The target is a metal-binding protein from Streptomycetaceae.

Target sequence: MGSACALLTLAGCSSGDGTGPATTSASSAATGTSPGGTRIVIENFAFSPANLRVRPGAKVTVVNRDSAAHTVTATGDKVFDTGTIGGGATTTFTAPSTAGSYSYLCTIHPNMKGTLVVT

Starting minibinder sequence: SRYYRMIEEAAKRLLRRIEQNPEKAFELFIKASDELYDFLKRNGVSDKRIYEYMDKEFLKIYKKIEALQ

The two are predicted to dock like this:
Amino acid sequence: MGSACALLTLAGCSSGDGTGPATTSASSAATGTSPGGTRIVIENFAFSPANLRVRPGAKVTVVNRDSAAHTVTATGDKVFDTGTIGGGATTTFTAPSTAGSYSYLCTIHPNMKGTLVVT
Amino acid sequence: SRYYRMIEEAAKRLLRRIEQNPEKAFELFIKASDELYDFLKRNGVSDKRIYEYMDKEFLKIYKKIEALQ
Repeated sequence: MGSACALLTLAGCSSGDGTGPATTSASSAATGTSPGGTRIVIENFAFSPANLRVRPGAKVTVVNRDSAAHTVTATGDKVFDTGTIGGGATTTFTAPSTAGSYSYLCTIHPNMKGTLVVT
Repeated sequence: SRYYRMIEEAAKRLLRRIEQNPEKAFELFIKASDELYDFLKRNGVSDKRIYEYMDKEFLKIYKKIEALQ
């Protein structure tokens, strides 16, 4: 009775109403819903792909496979900036909502450049 | 060692320019970094080696610029 906690504790199962941290299979669910085409991989001091096409407002995942730290920082008005991404770390940023071609670089290594095309 | 001393001198010149024009610090850093990269690349230095050299000297300057923000 006053132990609604029993339902809340078990909600780590499939209820999905915010009871308990049912994140044990979250990695599976997350991979099932994430689009694989919105990823920037940093390796050997290079962004891949060098030109990435995304929808307005898309979440872009950045995977840093280098041991060195990097950033993904839009040039000009800094409409996006991940800040420092540690070696081996992964982060996300939100693509601009306005269509256009957005040059970016690593602020630590400014010759590392890429382009985000929002269409 | 030839490139090492050149990079040290480039870093010292960059720092002085930044101190004279702090409002352009990041612009000056990008320009100097691009020029140094292009020079080393034309001279056959690998990207890995170029960035190793730059992380010794230019990273210090980057951190100073970041602290000014």

All structures and binding outcomes here are computed predictions, and none comes from an experiment.

## Variant 1: positions 37 and 55

Due to Tyr37→Lys and Asp55→Glu in the binder, the predicted interaction is severely undermined. In the starting design, Tyr37 on helix 2 rests against target Asn111, and Asp55 on helix 3 hydrogen-bonds to target His109. The variant cannot be placed reliably on the target, so either the lost ring or the longer acid could be responsible. The starting design remains the current lead.

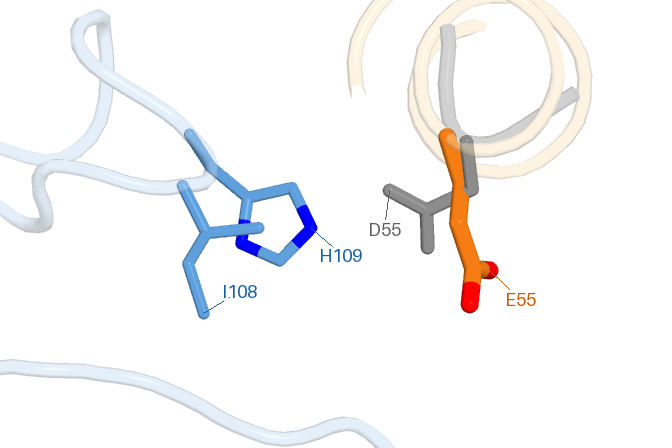
Asp55→Glu, overlaid on the earlier pose, with the old side chain gray, the new one orange and target Ile108 and His109 blue. Only one of the repeated predictions is pictured each time, with dashes for its possible hydrogen bonds; the text goes by what most predictions agree on, which may be fewer bonds.

## Variant 2: positions 28 and 33

Introducing Leu28→Ile and Ser33→Phe into helix 2 leaves predicted affinity about the same. Position 28 makes no lasting contact either way. Ser33 lies against target Pro110, its backbone hydrogen-bonded to target Asn111. Phenylalanine keeps the proline contact and reaches target His109, but that bond disappears, and binder Tyr51 leaves target Met112. Gains and losses may cancel, and neither mutation is kept.

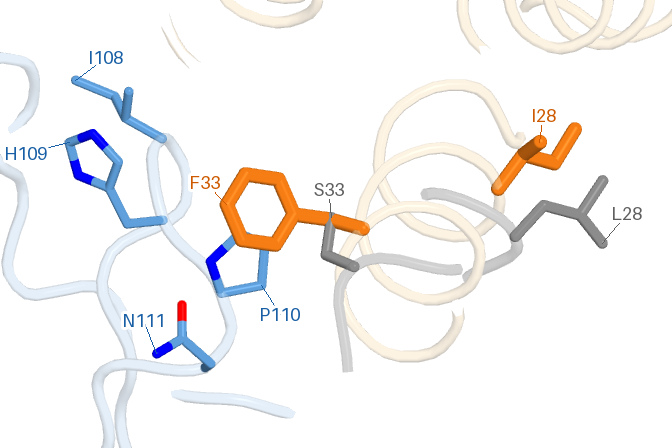
Ser33→Phe and Leu28→Ile, with target His109, Pro110 and Asn111.

## Variant 3: positions 30, 33 and 59

Together, Ile30→Phe, Ser33→Thr and Leu59→Lys seem to hurt modelled binding badly. In the current lead, Ile30 sits against target Leu105 and Pro110, Ser33 shares that proline, and Leu59 grazes target Ile108. No dependable binding mode emerges for the variant. Reshaped side chains or a new charge may disturb these nonpolar contacts, but the effects cannot be separated.

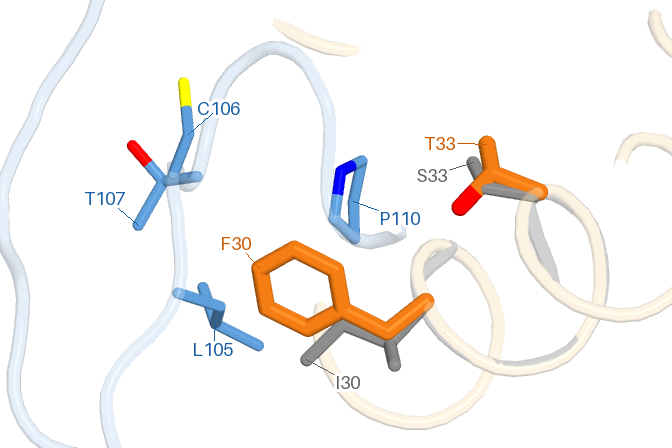
Ile30→Phe and Ser33→Thr, overlaid on the earlier pose, with target Leu105, Thr107 and Pro110.

## Variant 4: positions 26, 29 and 55

Per the model, the combination of Phe26→Tyr, Phe29→Arg and Asp55→Leu probably lowers affinity sharply. The current lead's Phe26 and Phe29 cover target Thr107 and Pro110, respectively. The mutations make that face more polar and remove the side chain that hydrogen-bonds to target His109. Either change could be costly, though the variant's placement is too uncertain to tell.

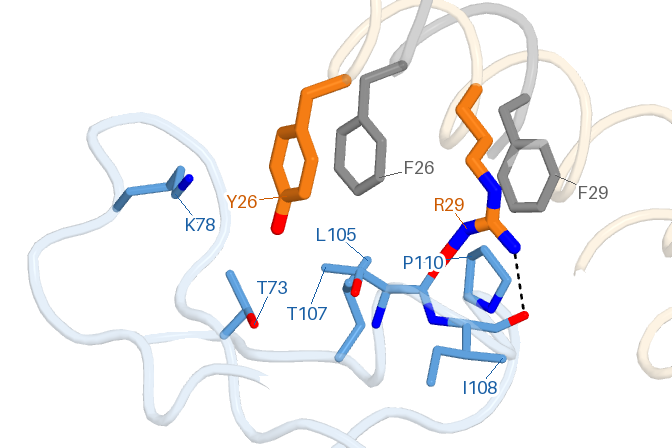
Phe26→Tyr and Phe29→Arg, with target Thr107, Ile108 and Pro110.

## Variant 5: positions 34 and 37

Due to Asp34→Gln and Tyr37→Phe, the computed interaction is greatly reinforced. Asp34 forms a salt bridge with target Lys113, whereas glutamine hydrogen-bonds to the backbone of target Pro110 and lies against both Pro110 and Asn111. Phe37 holds the Asn111 contact without a hydroxyl. Elsewhere, binder Phe29 moves from target Pro110 to Ile108, binder Asp38 bonds to target Asn111, and binder Lys48 meets target Phe45.

A neutral amide fitted to the loop may be worth more than a salt bridge competing with water, although neither mutation is tested alone. The variant becomes the current lead.

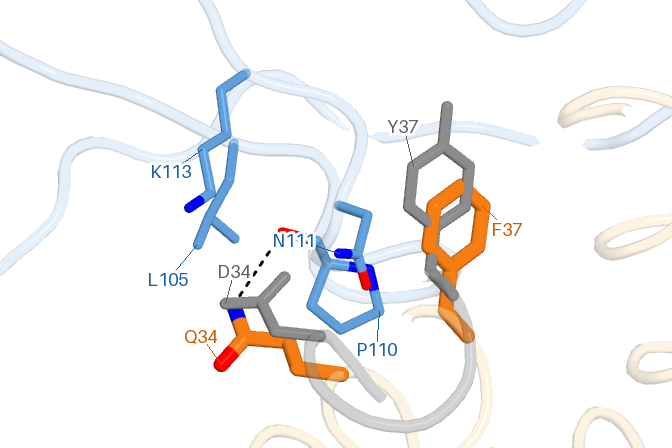
Asp34→Gln and Tyr37→Phe, with target Pro110, Asn111 and Lys113.

## Variant 6: positions 30, 37 and 51

Introducing Ile30→Met, Phe37→His and Tyr51→Met greatly decreases predicted affinity. Met30 still touches target Pro110, and His37 still touches target Asn111. On helix 3, Met51 retains tyrosine's contacts with target Phe45, His109 and Met112, but lacks its hydrogen bond to the Met112 backbone. Binder Gln34 and Asp38 also lose their bonds to the loop, suggesting that packing alone does not replace polar anchoring.

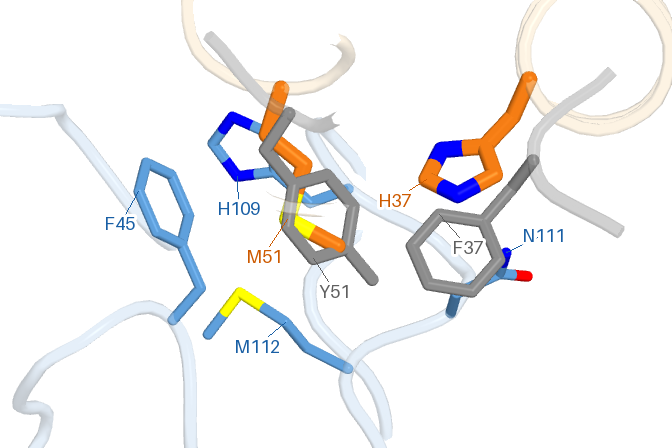
Tyr51→Met and Phe37→His, with target Phe45, His109, Asn111 and Met112.

## Variant 7: positions 29, 33 and 64

Phe29→Leu, Ser33→Gly and Lys64→Arg together seem to help modelled binding. Phe29 and Ser33 press on target Ile108 and Pro110, respectively, while their smaller replacements only skim the loop. Position 64 has no persistent partner. Binder Ile30 gains target Leu105 and Thr107, and binder Tyr51 gains a hydrogen bond to the backbone of target Asn111.

Trimming helix 2 may let these residues settle better, outweighing the hydrogen bonds lost by binder Asp38, Tyr62 and Glu66. All three mutations pass into the current lead.

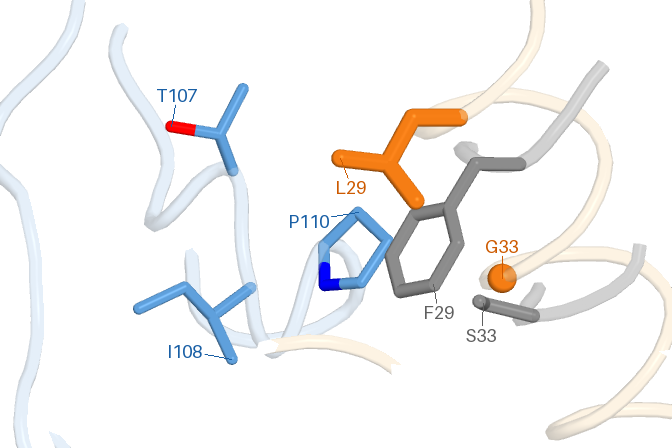
Phe29→Leu and Ser33→Gly, with target Thr107, Ile108 and Pro110.

## Variant 8: positions 37, 48 and 55

Per the model, combining Phe37→Ile, Lys48→Tyr and Asp55→Asn probably lowers affinity by a wide margin. Ile37 touches target Pro110 as well as Asn111, but Tyr48 gives up lysine's contact with target Phe45. Asn55 lies against target Ala68 and His109 without aspartate's hydrogen bond. Binder Gln34 and Tyr51 also lose their bonds to the backbone of target Pro110 and Asn111, so a weakened polar network is a plausible cause.

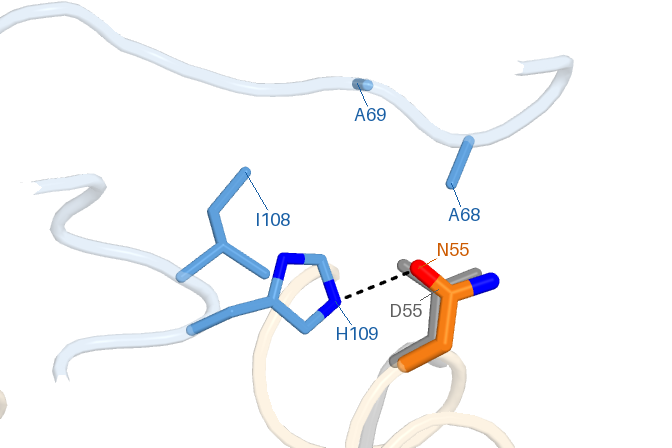
Asp55→Asn, with target Ala68 and His109.

## Variant 9: positions 26, 29 and 51

Due to Phe26→Val, Leu29→Lys and Tyr51→Pro, the predicted interaction is heavily undermined. The binder shifts: Val26 meets target Lys78 and Asp81 instead of Thr107, and Lys29 forms a salt bridge with that aspartate. Pro51 keeps only target Phe45, abandoning tyrosine's hold on His109, Asn111 and Met112. Proline may also distort helix 3, and the new ion pair apparently cannot compensate.

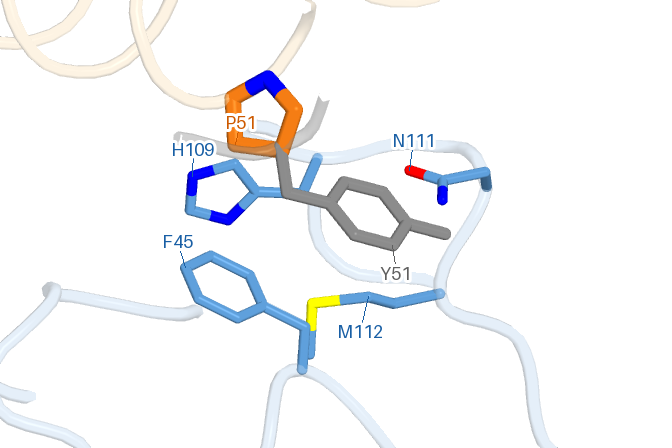
Tyr51→Pro, with target Phe45, His109, Asn111 and Met112.

## Variant 10: positions 37 and 59

Introducing Phe37→Tyr and Leu59→Tyr decreases the binder's computed affinity. Either ring at position 37 rests on target Asn111. Tyr59 keeps leucine's contact with target Ile108 and adds target Ala69, while binder Met54 reaches target His109. These added contacts do not explain the decline.

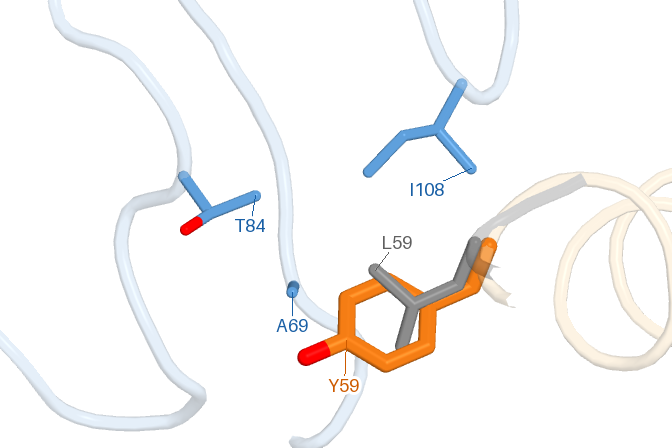
Leu59→Tyr, with target Ala69, Thr84 and Ile108.

## Variant 11: positions 55 and 62

Asp55→Gly and Tyr62→Phe seem to hurt predicted binding severely. Glycine has no side chain to bond with target His109. Phe62 stays on target Thr71 and Thr107 but exchanges Ile108 for Gly83. Binder Tyr51 also loses its hydrogen bonds to the backbone of target Asn111 and Met112. Position 55, one helical turn away, may help hold Tyr51 in place, though this pair does not isolate it.

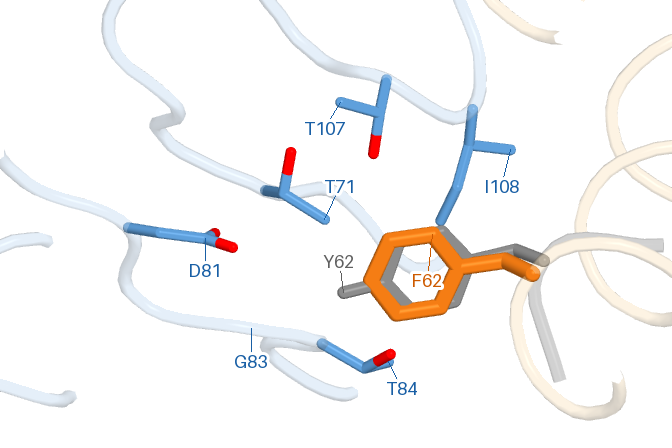
Tyr62→Phe, with target Thr71, Gly83, Thr107 and Ile108.

## Variant 12: positions 33 and 37

Per the model, Gly33→Glu with Phe37→Tyr probably lowers affinity steeply. In the current lead, Gly33 lies just beside target Pro110 and Asn111, and Phe37 contacts the latter. The variant finds no reliable orientation. Since phenylalanine is tolerated at position 33 in variant 2, a charge crowded against the loop is a likelier culprit than bulk alone.

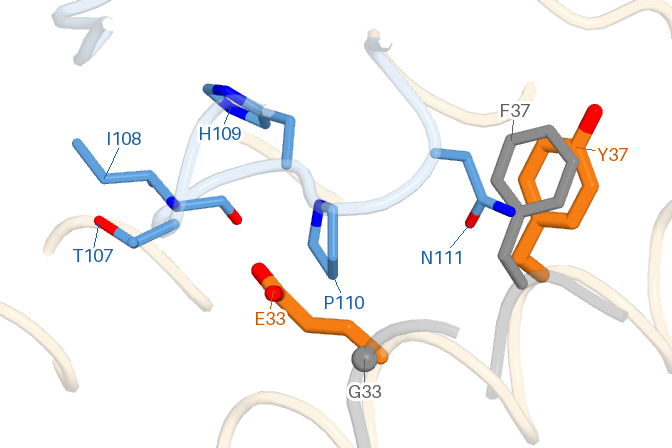
Gly33→Glu and Phe37→Tyr, with target Pro110 and Asn111.

## Variant 13: positions 18, 29 and 37

Due to Ile18→Leu, Leu29→Phe and Phe37→Tyr, the modelled interaction is greatly undermined. Position 18, on helix 1, remains uninvolved. Phe29 engages target Thr107 more fully than leucine does, but binder Ile30 leaves target Pro110, and binder Gln34 and Tyr51 lose their bonds to the backbone of target Pro110 and Asn111. The larger side chains may prop the binder away from the loop.

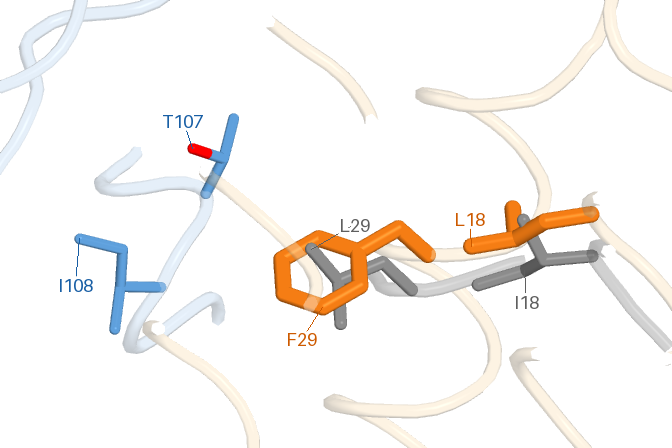
Leu29→Phe and Ile18→Leu, with target Thr107 and Ile108.

## Variant 14: positions 53, 55 and 62

Introducing Tyr53→Met, Asp55→Ser and Tyr62→Arg into helix 3 increases predicted affinity. Position 53 has no consistent contact. Ser55 preserves the hydrogen bond to target His109, which evidently needs no negative charge. Tyr62 rests on target Thr71, Thr107 and Ile108, whereas arginine lies along Thr71, Gly83 and Ile108, hydrogen-bonds to Thr73 and Thr107, and forms a salt bridge with Asp81.

Arginine's aliphatic stem and charged tip appear well matched to this mixed surface, though its contribution is not isolated. The variant becomes the current lead.

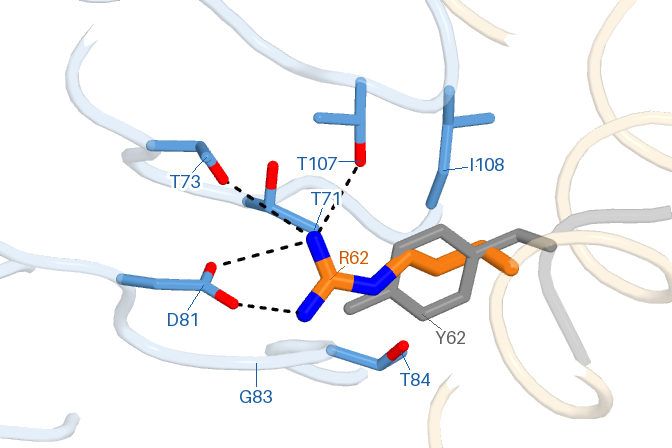
Tyr62→Arg, with target Thr71, Thr73, Asp81 and Thr107.

## Variant 15: positions 29 and 37

Leu29→Met and Phe37→Tyr together seem not to matter for predicted binding. The new side chains keep the respective contacts with target Thr107 and Asn111, while binder Ile30 slips off Thr107. Flexible methionine appears to stand in for leucine, and tyrosine at position 37 need not be harmful in itself. The current lead is unchanged.

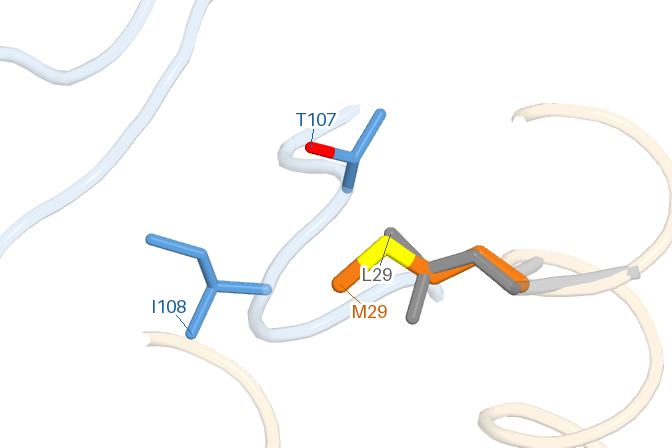
Leu29→Met, with target Thr107 and Ile108.

## Variant 16: positions 34, 63 and 66

Per the model, combining Gln34→Leu, Lys63→His and Glu66→Tyr probably lowers affinity. Leu34 touches target Pro110 and Asn111 but cannot reproduce glutamine's bond to the backbone. His63 hydrogen-bonds to target Thr84, which lysine merely touches, while Tyr66 trades glutamate's bonds with Thr84 for bonding to target Asp81. Binder Tyr51 also loses its bond to target Asn111. The new bonds may be poor substitutes for those to the target backbone.

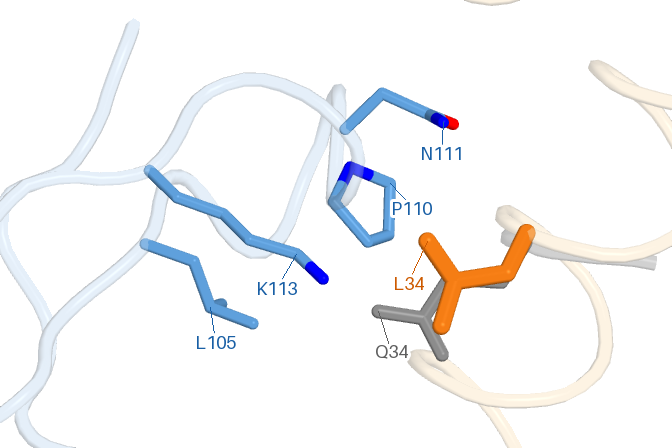
Gln34→Leu, with target Pro110 and Asn111.

## The resulting design

Variant 14 is the best overall and is predicted to bind far better than the starting design. It carries Phe29→Leu, Ser33→Gly, Asp34→Gln, Tyr37→Phe, Tyr53→Met, Asp55→Ser, Tyr62→Arg and Lys64→Arg.

Final sequence: SRYYRMIEEAAKRLLRRIEQNPEKAFELLIKAGQELFDFLKRNGVSDKRIYEMMSKEFLKIRKRIEALQ

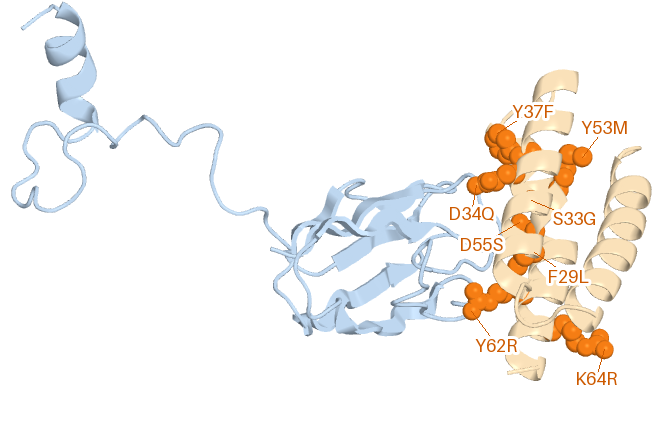
The final complex, with the target pale blue, the binder pale orange and side chains that differ from the start as orange spheres.

The predictions favor a binder that covers the target loop from Thr107 to Met112 and hydrogen-bonds to its backbone. On helix 2, this means nonpolar Phe26 and Ile30, leucine or methionine at 29, glycine at 33, an amide at 34, and phenylalanine or possibly tyrosine at 37. On helix 3, they favor Tyr51 spanning target Phe45 and the loop, a short hydrogen-bonding partner for target His109 at 55, and Arg62 facing target Asp81. Binder Lys48, Leu59 and Glu66 add support at target Phe45, Ile108 and Thr84, respectively.

With the caution that mutations are only tested in groups, the predictions disfavor charges at binder positions 29, 33 and 37, replacement of Tyr51, and residues at 55 that lose the histidine bond. Above all, they disfavor extra packing gained at the expense of hydrogen bonds to the loop backbone.